# A Small Helical Binder on Holo-[acyl-carrier-protein] Synthase: A Study in Interface Chemistry

## The surface and the starting design

The target is holo-[acyl-carrier-protein] synthase from Phycisphaerae, possibly a single domain of it. Enzymes of this family attach the phosphopantetheine arm of coenzyme A to acyl carrier protein.

Target sequence: MIAHGIDITEVPRIASMLRDHGDAFWTRVYTPAERSYCEANPARCPEHAAARFAAKEAVFKALGTGWAGGVAWTDCEVVHEPSGRPAVVLRGRALEIARAMGITRWSLSLTHTESQAAASAIAS

The binder covers a mixed surface. At one end, M17, H21, A24, F25 and R28 present greasy and polar groups side by side. In the middle, acidic D7 and E57 lie near basic R13 and K61. At the other end is a glycine-rich loop, G64 to A72, whose large exposed side chain is W67, with W73 just beyond it.

The starting design is a minibinder of 64 residues.

Starting binder sequence: QFSMEELLRLFNDFSRILYERFKKEGDIYPGLNVDEDTSFEEFKEAIKESFFTKEELEEIKKSQ

The predicted pose of the binder on its target:
Amino acid sequence: MIAHGIDITEVPRIASMLRDHGDAFWTRVYTPAERSYCEANPARCPEHAAARFAAKEAVFKALGTGWAGGVAWTDCEVVHEPSGRPAVVLRGRALEIARAMGITRWSLSLTHTESQAAASAIAS
Amino acid sequence: QFSMEELLRLFNDFSRILYERFKKEGDIYPGLNVDEDTSFEEFKEAIKESFFTKEELEEIKKSQ
């Protein structure tokens, strides 16, 4: 079975959330590993955070549920393979939904400019 | 840890981002019981259980 999602997120909107809410926003939306990755490059942190936000949205669109039914934003984690390629790890309620749909693999692509971040997620 | 006041402010700002995306894109949150006539306050109520933990939801109910 194949499902897909795509999302574009405005970098300044994410930057405002990081600035205005700090740790509260980080812990609600991002895993500790995702936060560490973003903060490792302070100049690009908002762009990297927006890309991860877009990735989670793309995955949730592909699942067809958004966050309904107890799905947390941190159920979806963007990680990097040894090659440097971004990948998705699901856990919790998001993983349960994906399994019920027969999904066993995710392909993720990310890109961004200073003003926008985009993500494409394909489930197979 | 965060006070409930801080979390409610975060929730309001976060909900605004999602609501604006919902109004612009429409059918991107199919699991929510919302439509084009849904107000911002109604939208916040629809996503509240997805944002807060069970403990936080109980705390909110006690304060109402």

Its helix 1 runs across most of this surface. Binder residues L10, F14, I17 and L18 supply hydrophobic contacts, while D13, E20, R21 and E25 supply charge. The loop after helix 1 meets the target's glycine-rich loop, helix 2 lies against W67 and R28, and helix 3 adds one acidic residue near R28.

All structures and all changes in binding described here were computed with a prediction model and its interface score; nothing was measured at the bench. Each variant is compared with the parent, the best design up to that point.

## R28 and the charged middle of helix 1

The first mutation was E56V, on binder helix 3. In the parent, E56 formed a salt bridge with target R28. The variant is expected to be a weaker binder, so the starting design remained the parent. V56 made no steady contact with the target. The likely reason is simple: valine carries no charge, and R28 lost its acidic partner.

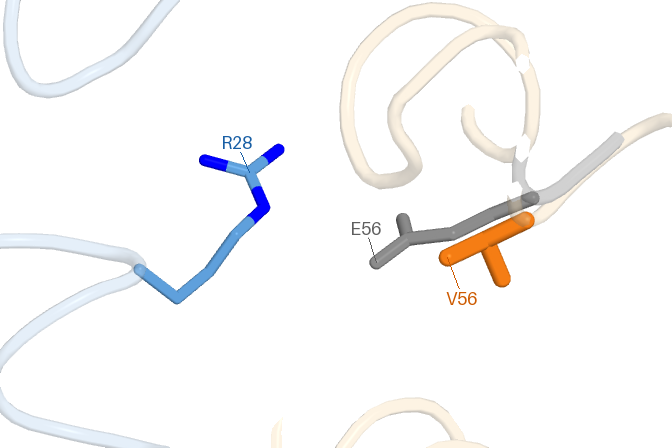
E56V in close-up near target residue R28, with the old side chain in gray, the new one in orange and the target in blue. Here and below, any dashes link polar atoms that lie close in one sampled model; the text goes by what most predictions agree on, which may be fewer bonds.

Next came R21M, in the middle of helix 1. R21 formed salt bridges with target D7 and E57, though it also sat near the like charge of K61. By the score the variant was level with its parent, and it was not carried forward. M21 packed against E57, and the surroundings shifted: binder E25 exchanged its salt bridge with K61 for one with R13, I17 also packed on R13, and binder D27 came close to D7, a like charge. Methionine is long and flexible enough to stay in contact without a charge, which may be why the loss of two salt bridges cost so little here.

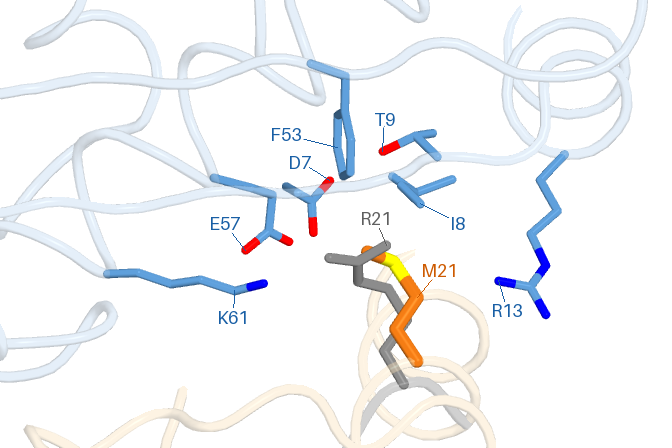
R21M in close-up, with target residues including D7, R13, E57 and K61.

F22H changed the neighbouring residue. F22 had no steady contact with the target. The variant is expected to bind about as well as the parent, which was kept. H22 found no steady contact either, and the only change nearby was that I17 now packed on R13. A side chain that touches nothing before or after the swap would be expected to matter little.

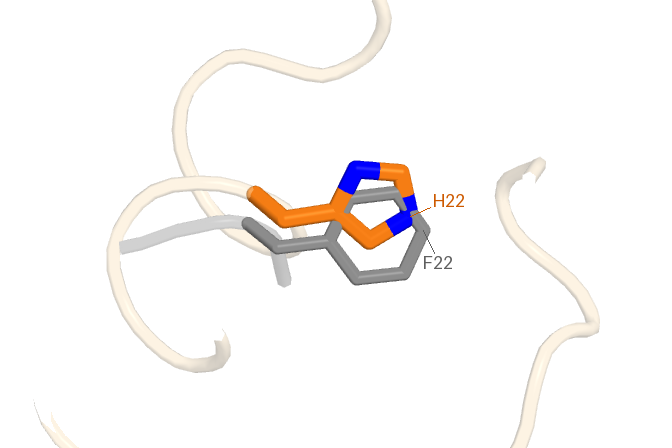
F22H in close-up, where no target residue is close enough to be drawn.

## The glycine-rich loop and the R13 corner

G31F placed a large aromatic ring in the binder's loop after helix 1. G31 had only grazed target residues G64, T65 and A68. No real difference from the parent was predicted, and the glycine stayed. F31 did pack on T65, G66, W67 and A68, so the added contact brought no predicted gain. The contacts alone do not show what offset it.

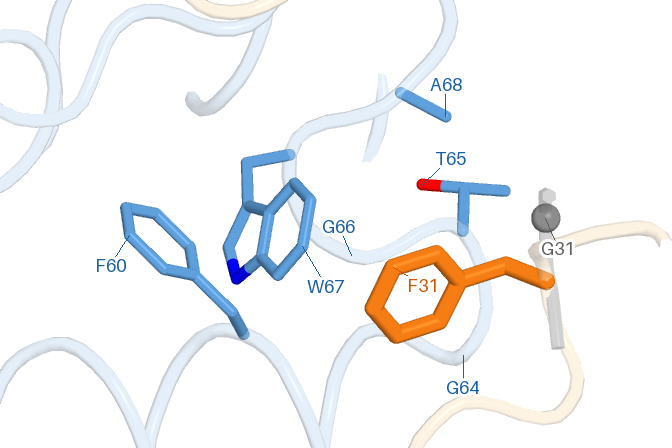
G31F in close-up beside the target loop, including T65, G66, W67 and A68.

E20I returned to helix 1, where E20 formed a salt bridge with target R13. This variant is superior by the score, a plain improvement, and E20I was carried forward into a new parent. I20 itself only brushed R13. Binder E25, however, now formed a salt bridge with R13 in place of its earlier one with K61, while I17 packed on R13 as well. One inference is that the acid at position 20 was dispensable because E25 could answer R13's charge. That accounts for the absence of a penalty better than it accounts for the gain.

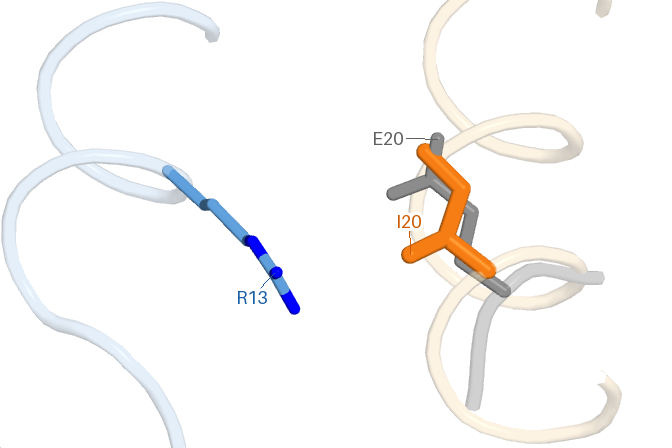
E20I in close-up near target residue R13.

Y29F removed a single hydroxyl group from the binder's loop. Y29 packed on target W67. The variant is predicted to bind neither better nor worse, and Y29 was retained. F29 still packed on W67, although hydrogen bonds elsewhere disappeared: one between the backbones of P30 and G66, and two from the S50 side chain to the backbones of W67 and V71. The ring's stacking partner was unchanged, which fits the level result.

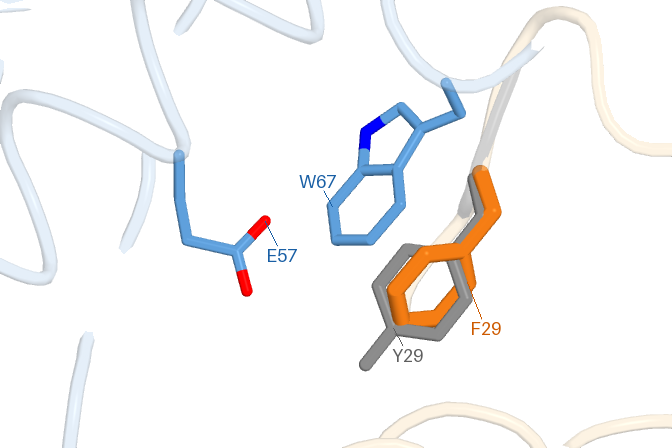
Y29F in close-up near target residues E57 and W67.

## The acidic patch and W67

R21L revisited position 21 in the new parent. There R21 held salt bridges with D7 and E57 and a hydrogen bond to T9, again close to K61. The variant is expected to be a weaker binder, and the parent stood. L21 scarcely touched I8, F53 and E57. Leucine is uncharged, like methionine, but shorter, so it may be unable either to answer the acids or to reach across to them. Two hydrogen bonds also went missing elsewhere, from P30 and S50, so the position may not bear the whole cost.

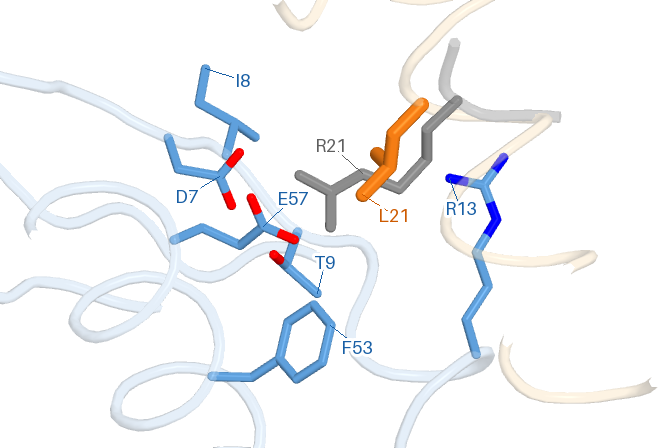
R21L in close-up, with target residues including D7, I8, F53 and E57.

Y29M tried a flexible chain where the tyrosine ring had packed on W67. It is superior by the score, and Y29M joined E20I in the parent. M29 packed on F60, K61, G66 and W67, a wider footprint than the tyrosine had. The S50 side chain lost its hydrogen bonds to the backbones of W67 and V71, yet the prediction still improved. An unbranched, nonpolar chain can adapt to several neighbours at once, a plausible source of the gain.

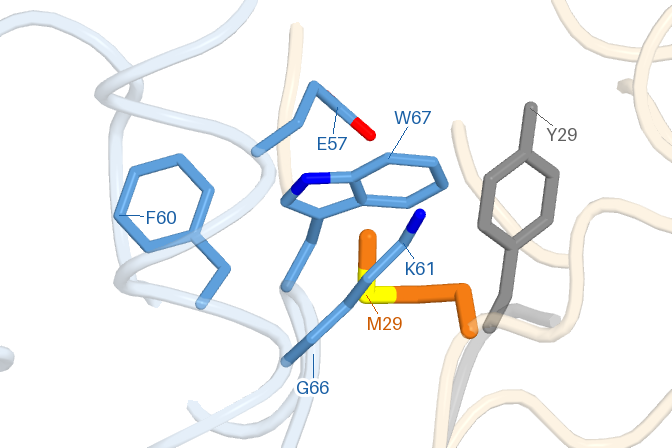
Y29M in close-up, with target residues F60, K61, G66 and W67 among those drawn.

I28P altered the residue just before M29. I28 had made only slight contact with target K61. The outcome was a match for the parent, which was left as it was. P28 packed on K61, and S50 regained a hydrogen bond to the backbone of W67, but M29 lost its packing on F60, K61 and G66. Gains and losses of contact may simply have balanced.

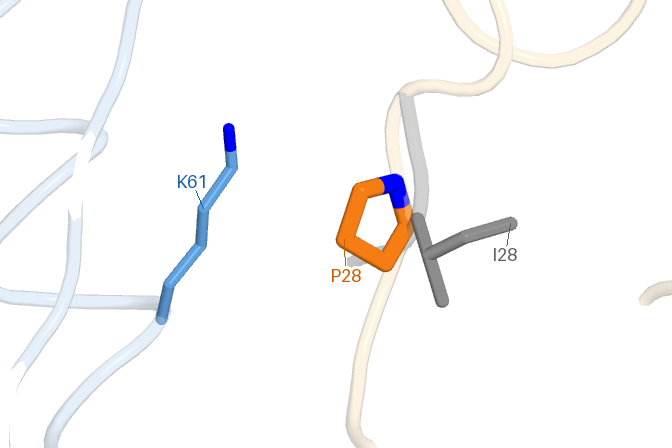
I28P in close-up near target residue K61.

R21K exchanged one basic residue for another. R21 now had salt bridges with D7 and E57 and hydrogen bonds to T9 and to the backbone of I8. The variant is expected to bind as well as the parent, without surpassing it, and arginine was kept. K21 reproduced all of those bonds. With the positive charge preserved opposite two acids, little change is what one would expect.

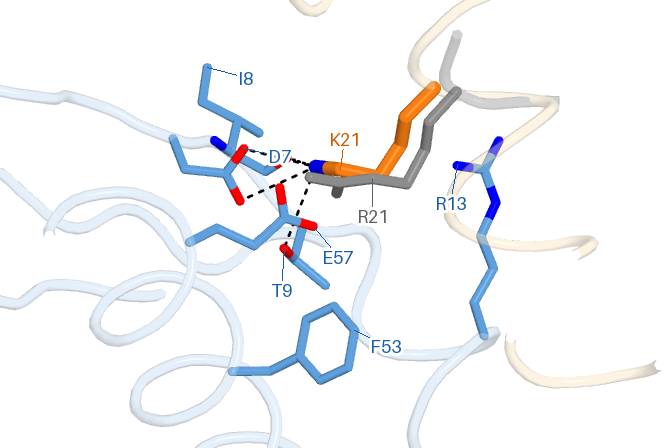
R21K in close-up, with target residues including D7, I8, T9 and E57.

## Along helix 1 and into the neighbouring segments

L10D/L18Y changed two helix 1 leucines together. L10 packed on H21, A24, F25 and R28; L18 packed on W67 and W73. The double variant is predicted to be a far weaker binder, and neither mutation was kept. D10 retained only H21. Y18, by contrast, gained contacts, packing on F53, E57, W67 and W73 and hydrogen bonding to E57 and W73. M29 also lost three of its partners. Placing a charged residue where leucine had met A24 and F25 is a likely part of the problem, but the pair was never separated.

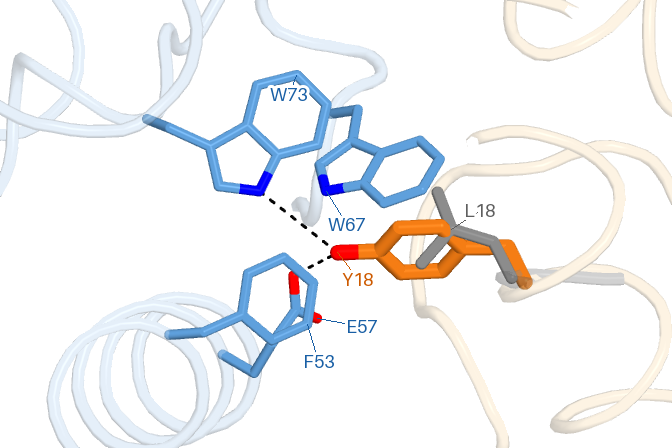
L18Y, from the double variant L10D/L18Y, in close-up with target residues F53, E57, W67 and W73.

R21N put a short, neutral, polar side chain at position 21, in place of the arginine that bonded D7, E57, T9 and I8. This variant is inferior by the score, and R21 remained. N21 only grazed D7, I8, T9 and E57. Asparagine is polar but has neither the length nor the charge of arginine, a probable reason. F14 also lost its packing on M17 and F25, and E25 its salt bridge with R13.

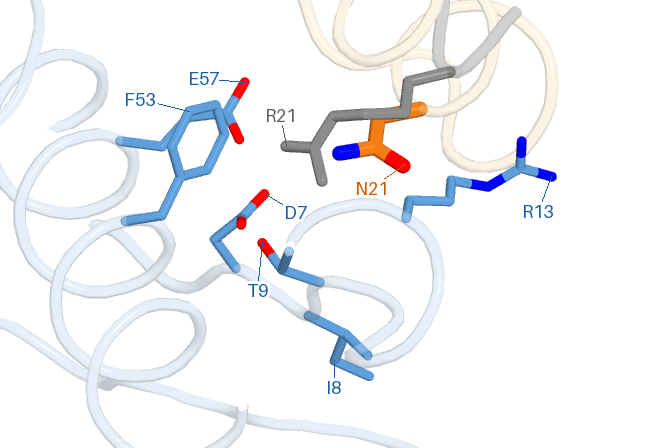
R21N in close-up, with target residues including D7, I8, T9 and E57.

P30L/F51S combined a loop mutation with one in helix 2. P30 packed on K61 and G64 and shared a backbone-to-backbone hydrogen bond with G66. F51 packed on R28, and its backbone hydrogen bonded to R28 too. The variant is expected to be a much weaker binder, and the parent was unchanged. The model could not place it reliably on the target, so no new contacts can be read. Serine offers far less hydrophobic surface than phenylalanine, which may have contributed, but the two effects cannot be divided.

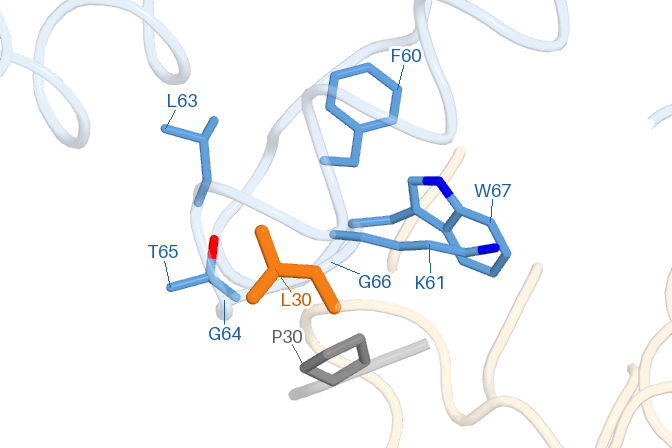
P30L, from the double variant P30L/F51S, laid onto the earlier design's pose near target residues including K61, G64 and G66.

D13T/F52A paired a helix 1 residue with one in the loop after helix 2. D13 packed on M17 and H21 and hydrogen bonded to H21, whereas F52 made only marginal contact with R28. This pair, too, is inferior by a wide margin, and both original residues stayed. Again the model gave no dependable placement. Loss of the acid beside H21 is one candidate cause; loss of the large F52 ring is another.

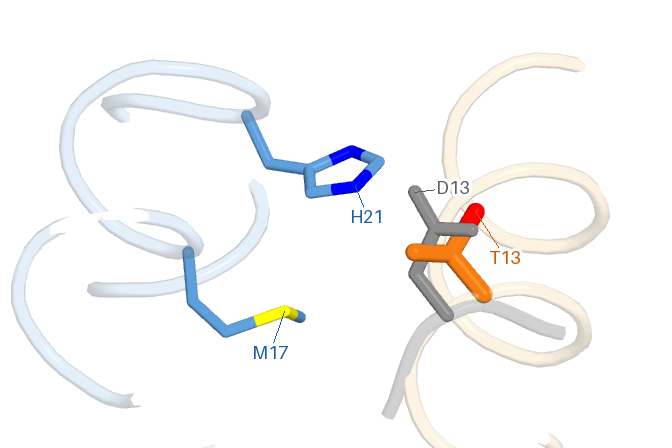
D13T, from the double variant D13T/F52A, laid onto the earlier design's pose near target residues M17 and H21.

## Helix 2 over W67, and the H21 end of helix 1

I47H changed a helix 2 residue that packed on W67. The score separated it from the parent by nothing meaningful, and I47 was kept. H47 still packed on W67, F43 joined it there, and S50 recovered hydrogen bonds to the backbones of W67 and V71. An aromatic histidine can lie against tryptophan as isoleucine can, which may explain the even result.

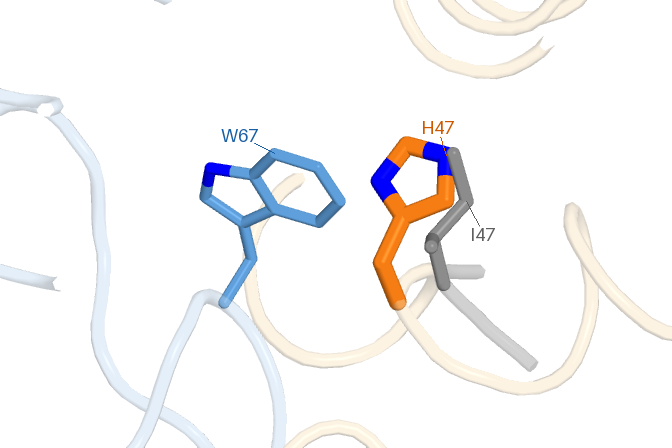
I47H in close-up against target residue W67.

F22H/I47T brought F22H back, now with a threonine at position 47. In the parent, F22 had no steady contact and I47 packed on W67. The variant is expected to be a stronger binder, and both mutations entered the parent. H22 now hydrogen bonded to E57 and packed on W67, while T47 kept its contact with W67. Nearby, M29 also packed on E57, and L32 on A68. The new polar contact with acidic E57 is a reasonable explanation, but F22H alone had made no difference in the starting design, and I47T was not tested alone, so the credit belongs to the combination.

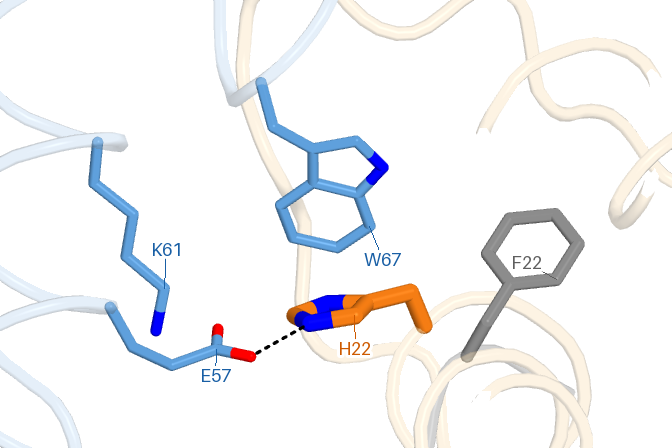
F22H, from the double variant F22H/I47T, in close-up with target residues E57, K61 and W67.

R9K/L10I made two conservative changes near the start of helix 1. R9 barely met H21, and L10 packed on H21, A24, F25 and R28. Despite the mildness of the swaps, this variant is predicted to be a far weaker binder, and the parent was retained. K9 packed on H21, and I10 kept H21, A24 and F25 but not R28. D13 no longer packed on H21, and H22 lost its hydrogen bond to E57. These shifts seem too modest to explain so large a drop.

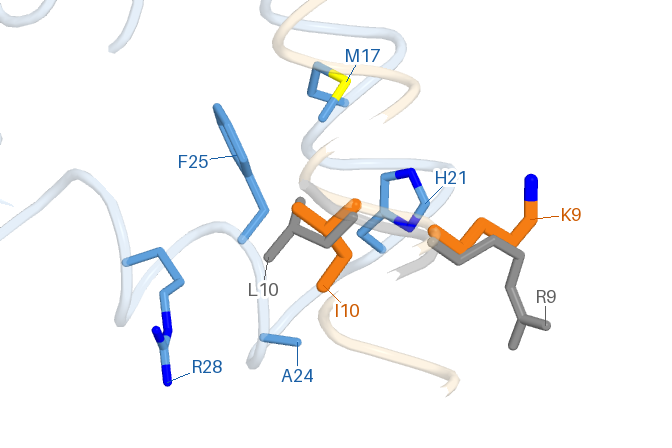
R9K/L10I in close-up, with target residues M17, H21, A24, F25 and R28.

The best design overall therefore carries E20I/Y29M/F22H/I47T, and it is expected to be a much stronger binder than the starting design.

Final binder sequence: QFSMEELLRLFNDFSRILYIRHKKEGDIMPGLNVDEDTSFEEFKEATKESFFTKEELEEIKKSQ

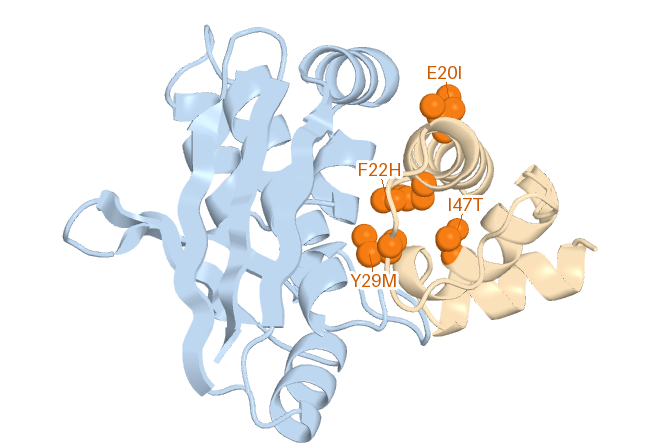
The whole final complex, with the target in pale blue, the binder in pale orange and the side chains that differ from the start as orange spheres.

## What this target wants from a binder

The predictions favor a binder whose first helix matches the surface stretch by stretch. Near H21, A24 and F25, leucine at position 10 is the safest choice: both variants that altered it fell far, though each carried a second mutation. D13, which meets M17 and H21, also deserves caution, with the same reservation.

Facing D7 and E57, position 21 favors a long side chain. Arginine and lysine served equally well, and short asparagine and leucine did worse. Methionine held level, but only in the starting design, so it is a less certain substitute. At position 20, next to R13, isoleucine was preferred to glutamate, with E25 left to pair with the arginine.

Around W67 the predictions favor adaptable contact over sheer bulk. Methionine at position 29 outdid both aromatic residues, and a large ring at position 31 added contact without benefit. Position 47 tolerates isoleucine or histidine, and threonine appeared in a better design alongside H22, whose polar ring can meet both E57 and W67.

At R28, an acid at position 56 is worth keeping. F51 packs on the same arginine, and P30 supports the glycine-rich loop; replacing them together was costly, though which mattered more is unknown. Above all, the predictions advise against removing charge opposite R28 or the D7 and E57 pair without a side chain that can still make contact, and against disturbing several contact residues at once.